A glutamate midway along a helix marks this site on the phosphagen kinase C-terminal domain of protein-arginine kinase from Exiguobacterium sp. Other acidic residues flank it, and a hydrophobic patch lies between its helix and a neighbouring one. The binder is a 120-residue nanobody. All structures and binding effects here come from computational prediction, not from measurement.

Target sequence: LVVSTRIRLARNVKDTVFSPVLSKEGERQLCDRLEGRLRGLKGFEYLHMRDYDEVTRQALMEKHLISPAVAANEESAVFLSEDETISVLINEEDHLRIQTLLPGYQVKEAFELANQVDALCAESLSYAFDEQLGYLTTCPSNIGTGLRASVMLHLPGLTLTGRISPILRELRKLGYTIRGRYGEGSDAAGRLFQLSNQRTLGSHESQLLADFMEVTEQVIQAERHA

Starting nanobody: EVQLVESGGGVVQPGGSLRLSCAASGFTSGYNLMYWYRQAAGIERELIARINKDDLTYYVDSVKGRFTISRDNSENTMYLQMNSLRAEDTGLYYCAKLSLDSSGYLRLIWGQGTLVTVSS

In silico complex, binder last:
């Protein structure tokens, strides 16, 4: 049922204007600065988007290694791990987005990898952090941990019985979202859904992840019942 | 279908304490993520606390340090200990759980609510 797991940490550099407010020259300067500060990340390749054509950027995006925003912005970049399980996005909505993508249901494992990369980045960077608010982010909903957890679910039973929309409404009340993947092809391709936490509310990461996993397990139970 | 019944509400002076209970029945799994919400007059229900199967808890800032959520799995009962009560804590208190209803839909199941009045 669980096709993949994604963990994302949003981080910004202290005393630096958030990326969406930067000029193109400012974005380029930040990319260059972060390349220099983070070149010690062993096992990562630095890719500056302006060095690649749209076909290559689209391929990276289709592999979920960069976001649509990064693919569209020539003055953004990614540090990509050799096995493609880790992407550190530069000049997304935040200065850095550390993301991990693992096959299957591996929430704790994906978080541990993201946390290790976060610690390495923190050795070279000073993050924008407030003792009362936590990590400062461009979007207020991410302030705190900056953590977003997602799973990709295959939900054919809930889809065939028409129960996806009611589940969306109930989960939104609890601070979660489900978003469908709709595309050309077989009915099986149209039965994939991404479940994510929506709010980071001043909770510890372990609590957010445990609660996310319990909600995920309830959705899986509902699918098996359908 | 899961059924939830709250109890323990009442009238209390500011600075006082109450303990709310939420008795749960009709579920067959070890899934235990449960919530407390409250609703003051004219306001939407708001989440105030939650507890998961590992007894990890979350509280909104307005109650943190004053309220404690706990659970007794042997009696399928969740509790909310409310200390240092204030006038703004007055309202209906609901427990809730995400579960399948009798029609097979996954939804948030609510109890009937228990009234807490903090007289100023």
């Amino acid at each position: 049922l669980v096709v993949s797991t994604r963990i994302r940490l949003a981080r910004n550099v202290k005393d630096t204007v958030f990326s969406p407010v930067l000029s193109k020259e400012g974005e380029r300067q930040l990319c260059d600065r972060l390349e220099g500060r983070l070149r010690g990340l062993k096992g990562f390749e630095y890719l500056h988007m302006r060095d690649y054509d749209e076909v290559t950027r689209q391929a990276l995006m289709e592999k979920h290694l960069i976001s649509p925003a990064v693919a569209a912005n020539e003055e953004s970049a990614v540090f990509l791990s050799e096995d493609e399980t880790i992407s550190v996005l530069i000049n997304e909505e935040d200065h850095l987005r550390i993301q991990t993508l693992l096959p299957g249901y591996q929430v704790k494992e994906a978080f541990e990898l993201a946390n290790q990369v976060d610690a390495l980045c923190a050795e070279s960077l000073s993050y924008a952090f407030d003792e009362q608010l936590g990590y400062l982010t461009t979007c207020p909903s991410n302030i705190g941990t900056g953590l977003r957890a997602s799973v990709m679910l295959h939900l054919p039973g809930l889809t065939l019985t028409g129960r996806i929309s009611p589940i969306l409404r109930e989960l939104r009340k609890l601070g979660y979202t489900i978003r469908g993947r709709y595309g050309e092809g077989s009915d099986a391709a149209g039965r994939l859904f991404q479940l994510s936490n929506q709010r980071t509310l001043g909770s510890h990461e372990s609590q957010l992840l445990a609660d996310f996993m319990e909600v995920t397990e309830q959705v899986i139970q509902a699918e098996r019942h359908a | 279908e899961v059924q939830l019944v709250e109890s323990g509400g009442g009238v209390v002076q500011p600075g006082g304490s109450l303990r709310l209970s939420c008795a749960a029945s009709g579920f067959t799994s070890g899934y235990n993520l449960m919530y407390w919400y409250r609703q003051a007059a004219g306001i939407e229900r708001e989440l105030i606390a939650r507890i998961n199967k590992d007894d990890l808890t979350y509280y909104v800032d307005s109650v943190k340090g004053r309220f404690t959520i706990s659970r007794d799995n042997s009696e399928n009962t969740m509790y909310l200990q409310m200390n240092s009560l204030r006038a703004e804590d007055t309202g209906l208190y609901y427990c809730a759980k995400l579960s399948l209803d009798s029609s097979g839909y996954l939804r948030l199941i609510w109890g009937q609510g228990t009234l807490v009045t903090v007289s100023s």

Numbering is sequential along each chain and follows no antibody scheme. In the starting model, the central glutamate, target E214, hydrogen bonds with the backbone at binder L33 and K53. In CDR2, binder R50 and N52 engage target D211, and K53 pairs with target E217. Binder Y35 and the CDR3 leucines cover the hydrophobic patch, which includes target I167, L174, V219 and A222. Each step modifies the current lead, initially this starting design.

## Step 1: positions 33, 53 and 106

Replacing L to I at position 33, K to L at position 53 and L to G at position 106 greatly reduces predicted binding. The variant cannot be placed reliably on the target. Leucine cannot keep the salt bridge to target E217, and glycine has no side chain to fill the space among target I167, Q218, V219 and A222. Either loss could contribute. The starting design stays.

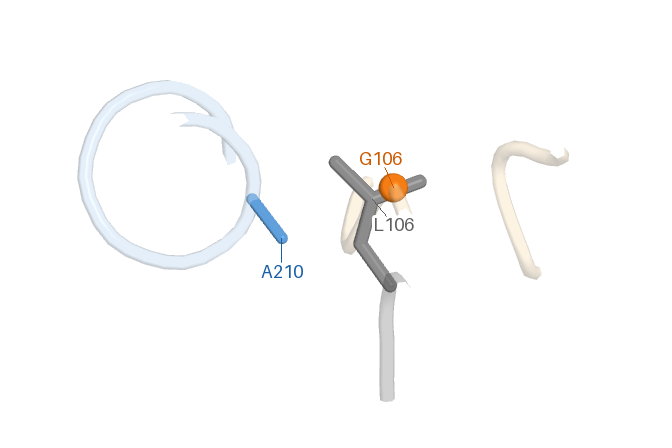
L to G at position 106 near target A210, with the old binder overlaid on the new pose (old side chain gray, new orange, target residues blue). In every panel, a dashed line is a polar contact in that particular model; a bond that most other predictions lack is treated as absent in the text.

## Step 2: position 53

With K to R at position 53, predicted binding is improved. Arginine keeps lysine's contacts with target E214 and E217 and adds a salt bridge to E214, plausibly because its broad guanidinium group can reach both carboxylates. Binder R50 also gains a hydrogen bond to target S203, and binder Y58 settles against target G202. This becomes the current lead.

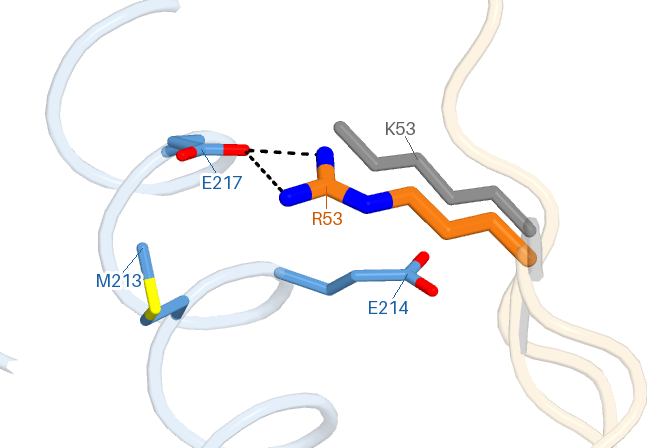
K to R at position 53, with target M213, E214 and E217.

## Step 3: positions 32, 52 and 107

Together, N to S at position 32, N to S at position 52 and R to E at position 107 are expected to hurt badly. No dependable binding arrangement emerges. In the lead, binder N52 hydrogen bonds to target D211 and binder R107 lies against target E170. Serine may be too short at 52, and glutamate at 107 may repel E170, but the effects cannot be separated. None is kept.

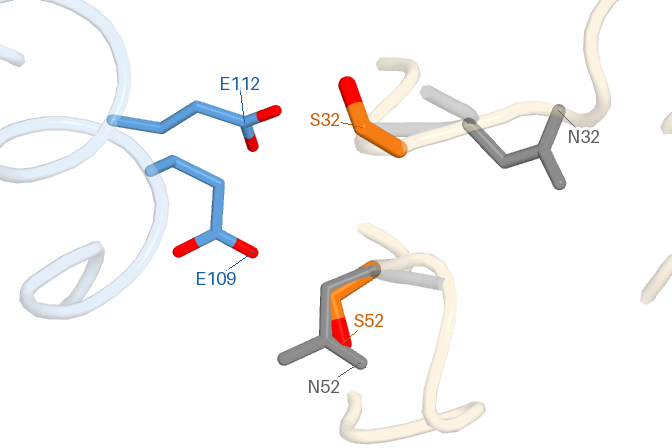
N to S at positions 52 and 32, with target E109 and E112 and the old binder overlaid on the new pose.

## Step 4: positions 54, 57 and 108

Combining D to E at position 54, T to K at position 57 and L to I at position 108 gives a better predicted binder. Binder D54 only grazes target A210, whereas the longer glutamate forms a salt bridge with target K108. Position 57 keeps its backbone hydrogen bond to target Q207. Binder I108 retains leucine's contacts with target E170, K173 and L174 and adds packing against E170. Either new contact might help, and all three replacements enter the lead.

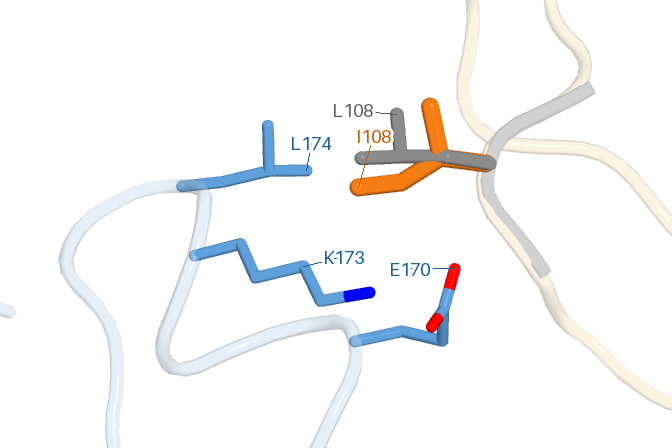
L to I at position 108, with target E170, K173 and L174.

## Step 5: positions 32, 53 and 54

After N to G at position 32, R to K at position 53 and E to D at position 54, predicted binding is essentially unchanged. Position 32 makes little contact either way. Binder R53 now has a salt bridge only to target E217, and lysine reproduces its contacts. The bridge to target K108 disappears, suggesting that it contributes little. The current lead stands.

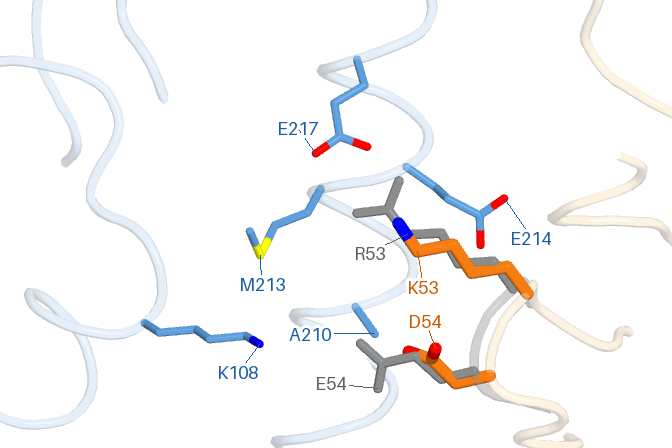
R to K at position 53 and E to D at position 54, with target K108, A210, E214 and E217.

## Step 6: position 53

The replacement R to F at position 53 is predicted to impair binding. The backbone hydrogen bond to target E214 survives, but the packing there and the salt bridge to target E217 are lost, as is the bridge from binder E54 to target K108. New contacts from binder Y31 apparently do not compensate. This acidic surface seems to prefer a positive charge to an aromatic ring, and arginine stays.

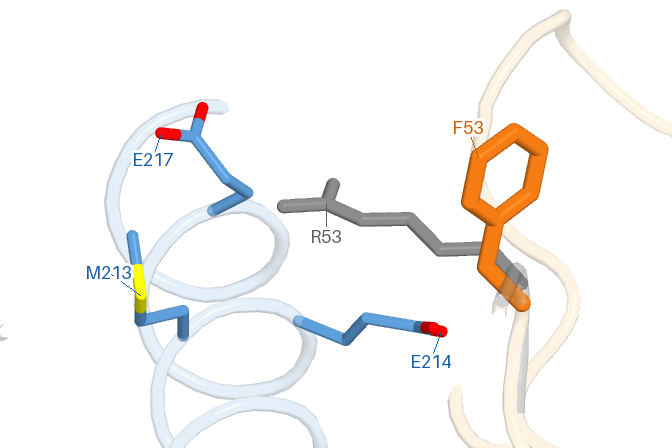
R to F at position 53, with target M213, E214 and E217.

## Step 7: positions 32, 98 and 108

The variant with N to H at position 32, L to F at position 98 and I to M at position 108 is a much poorer predicted binder. Histidine rests against target E214, and phenylalanine adds target V215 to leucine's contacts. Methionine keeps the backbone hydrogen bond but loses packing against target E170 and K173. The new shapes may fit the patch less well, although the contacts do not explain so large a drop. The variant is discarded.

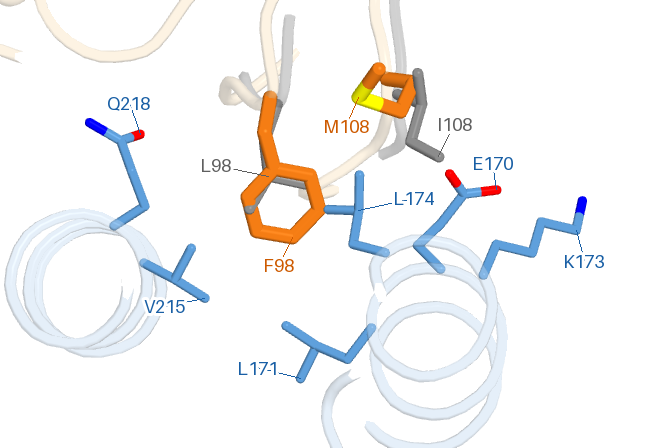
L to F at position 98 and I to M at position 108, with target E170, K173, L174 and V215.

## Step 8: positions 53, 98 and 107

With R to D at position 53, L to T at position 98 and R to Y at position 107, predicted binding is sharply reduced. The modelled complex is too uncertain to yield contacts. Aspartate would face the like charges of target E214 and E217, and threonine would offer less hydrophobic surface to target L171 and L174. Both are plausible causes, and tyrosine's share is unknown. The lead is retained.

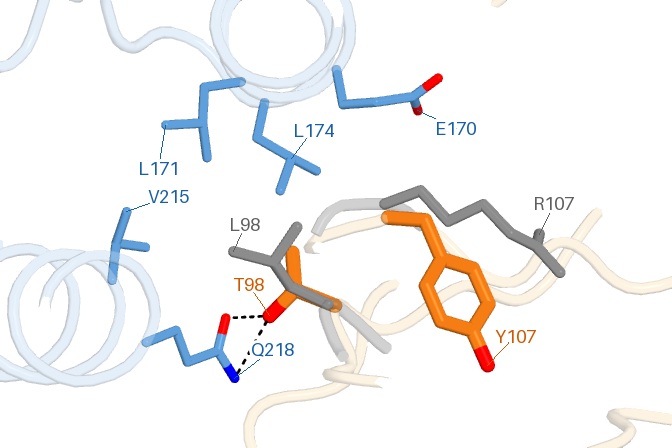
L to T at position 98 and R to Y at position 107, with target E170, L171, L174 and Q218.

## Step 9: position 104

Changing G to E at position 104 leaves predicted binding about the same. Both residues hydrogen bond to target R163 through the backbone, and glutamate forms no salt bridge with it. A nearby opposite charge thus does not guarantee pairing. Contacts elsewhere are both gained and lost, and glycine remains.

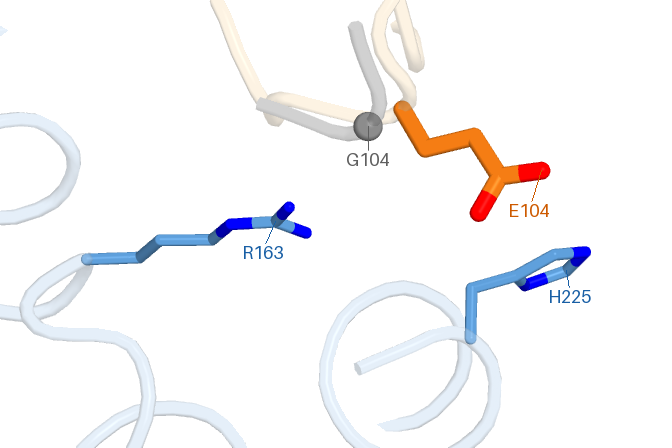
G to E at position 104, with target R163 and H225.

## Step 10: positions 32, 57 and 108

The combination of N to S at position 32, K to T at position 57 and I to L at position 108 is expected to hurt. Position 32 remains marginal, and 57 keeps its backbone bond to target Q207. Leucine at 108 loses packing against target E170 and K173, while binder L98 loses packing against target Q218. This hints that isoleucine's branching suits the patch better, though that replacement is not isolated. Nothing is carried forward.

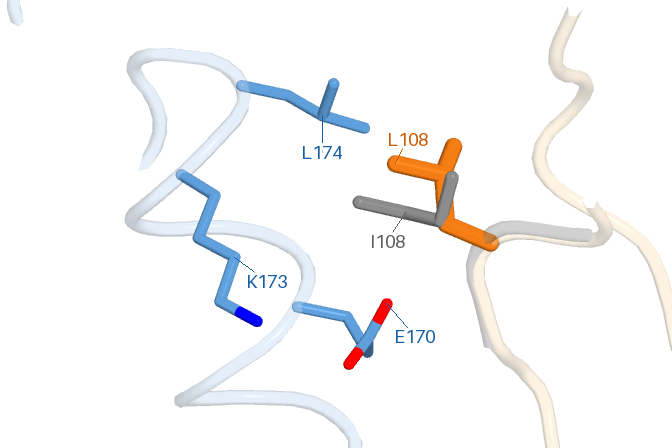
I to L at position 108, with target E170, K173 and L174.

## Step 11: positions 31, 32 and 56

Jointly, Y to L at position 31, N to G at position 32 and L to M at position 56 are predicted to improve binding. Positions 31 and 32 have little contact with the target before or after. The longer, flexible methionine keeps leucine's contacts with target Q207 and also reaches S206. Binder L98 gains a backbone hydrogen bond to target Q218, while the bridge to target K108 is lost. Methionine may help directly, or the CDR1 replacements by reshaping their loop. All three join the lead.

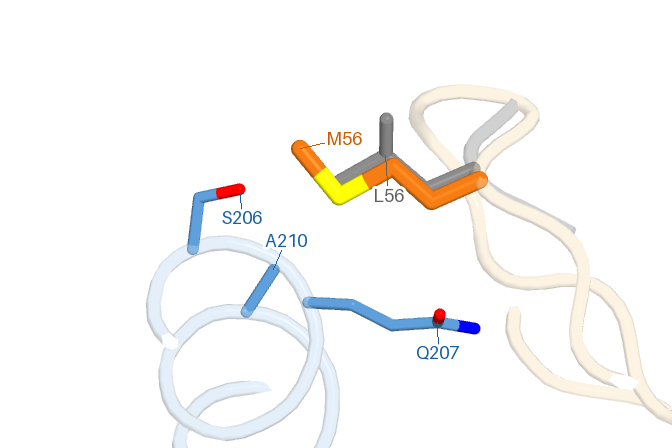
L to M at position 56, with target S206, Q207 and A210.

## Step 12: positions 30, 54 and 56

With G to D at position 30, E to L at position 54 and M to Q at position 56, predicted binding is effectively unchanged. Position 30 has no lasting contact, and 54 only brushes the target. Glutamine trades packing against target S206 for a hydrogen bond and still lies along Q207, so a long polar side chain appears acceptable here. The lead stays as it is.

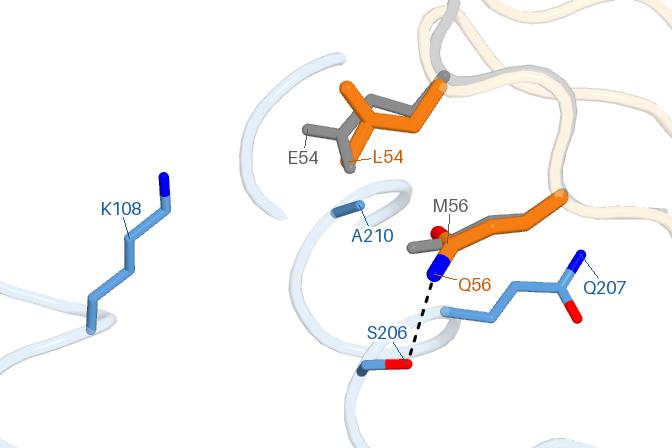
M to Q at position 56 and E to L at position 54, with target K108, S206, Q207 and A210.

## Step 13: positions 33, 50 and 58

Introducing L to N at position 33, R to S at position 50 and Y to H at position 58 gives a comparable predicted binder. The salt bridges from binder R50 to target D211 and from binder R53 to target E217 both vanish. Meanwhile, asparagine hydrogen bonds to the backbone of target D211 and histidine to that of target L201, which also meets binder Y35 and L47. These gains may offset the losses. The replacements are not adopted.

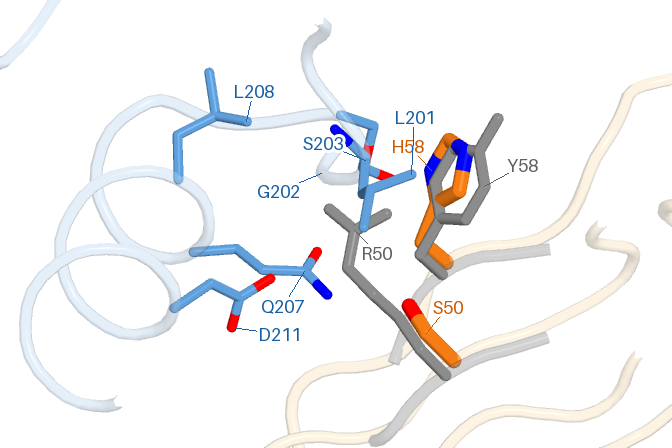
Y to H at position 58 and R to S at position 50, with target L201, G202, S203 and D211.

## Step 14: positions 53, 54 and 57

Taken together, R to K at position 53, E to D at position 54 and K to T at position 57 are expected neither to help nor to hurt. Lysine again matches arginine at target E214 and E217, position 54 stays peripheral, and threonine makes a backbone hydrogen bond to target Q207. In this background the three starting residues seem about as suitable as their successors. The current lead holds.

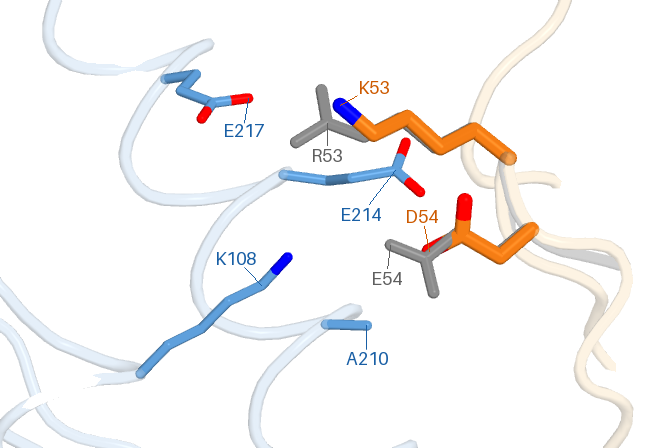
R to K at position 53 and E to D at position 54, beside target K108, A210, E214 and E217.

## Step 15: positions 33, 35 and 108

The replacements L to Y at position 33, Y to V at position 35 and I to S at position 108 are predicted to impair binding severely. The nanobody has no trustworthy placement. Binder Y35 and I108 both cover target L174 in the lead, so shrinking them probably exposes it. Tyrosine at 33 may also crowd target D211 and E214. All three are dropped.

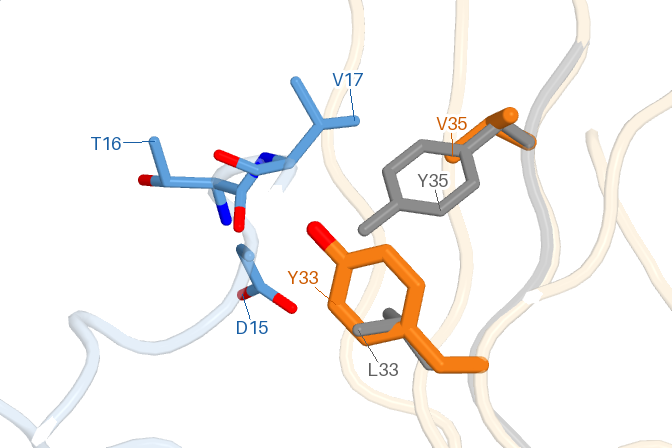
L to Y at position 33 and Y to V at position 35, with target D15, T16 and V17 and the old binder overlaid on the new pose.

## Step 16: position 107

Exchanging R to K at position 107 leaves predicted binding unchanged. Both side chains rest against target E170, so either long, positive residue seems to serve. A few packing contacts shift elsewhere, and the lead keeps arginine.

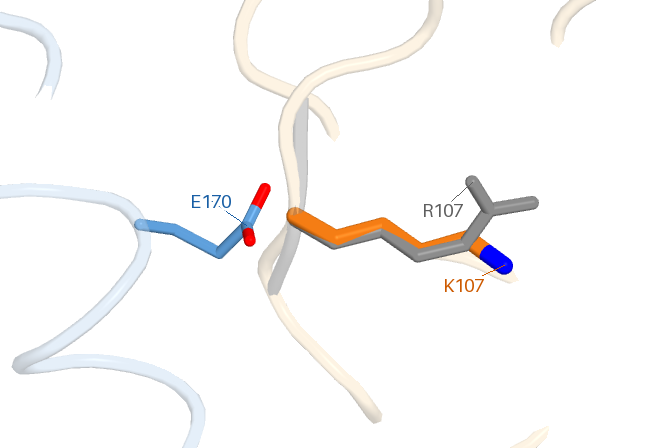
R to K at position 107, with target E170.

## Step 17: position 57

With K to S at position 57, predicted binding is much the same. Lysine only skims target Q207, while serine hydrogen bonds to it through the backbone, as threonine does. The side chain here probably matters little, and lysine stays.

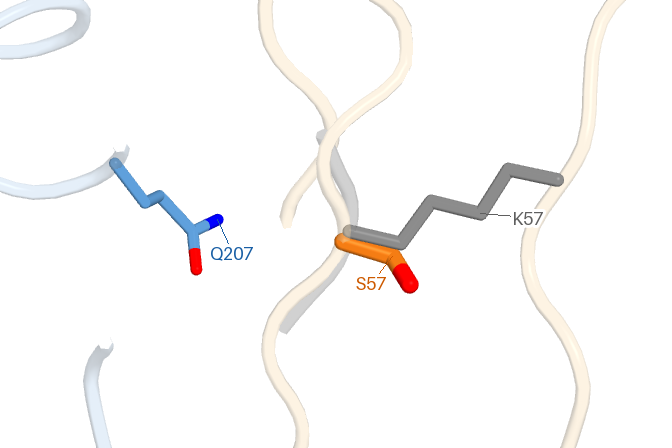
K to S at position 57, with target Q207.

## The resulting design

The best design overall is the lead from step 11, a far better predicted binder than the start, with a confidently modelled interface. It carries R53 from step 2, E54, K57 and I108 from step 4, and L31, G32 and M56 from step 11.

Final sequence: EVQLVESGGGVVQPGGSLRLSCAASGFTSGLGLMYWYRQAAGIERELIARINREDMKYYVDSVKGRFTISRDNSENTMYLQMNSLRAEDTGLYYCAKLSLDSSGYLRIIWGQGTLVTVSS

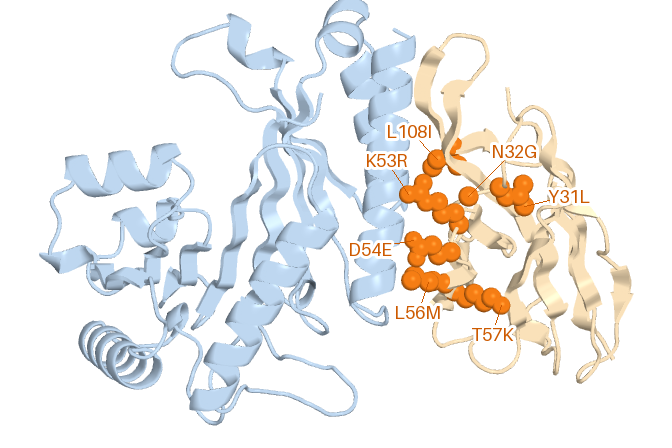
The final complex, with the target pale blue, the binder pale orange and side chains that differ from the start as orange spheres.

## What this target wants

The predictions favor hydrophobic cover for the patch between the helices. Binder Y35, L98 and I108 surround target L174, binder L106 sits among target I167, V219 and A222, and binder L100 reaches target H225. Leucine at 98 and 106 and isoleucine at 108 appear preferable, though the evidence comes from combined replacements.

At the acidic residues, they favor arginine or lysine at binder position 53, facing target E214 and E217, and at 107, beside target E170. Binder L33, R50 and N52 engage target D211, although a rearrangement toward target L201 fares similarly. A long side chain at 56, methionine or glutamine, suits target S206 and Q207. Binder positions 30, 54, 57 and 104 appear tolerant.

The predictions disfavor phenylalanine at binder position 53. With less certainty about each individual cause, they also argue against acidic residues at 53 or 107, aromatic rings at 33 or 98, and smaller side chains at 35, 52, 98, 106 or 108.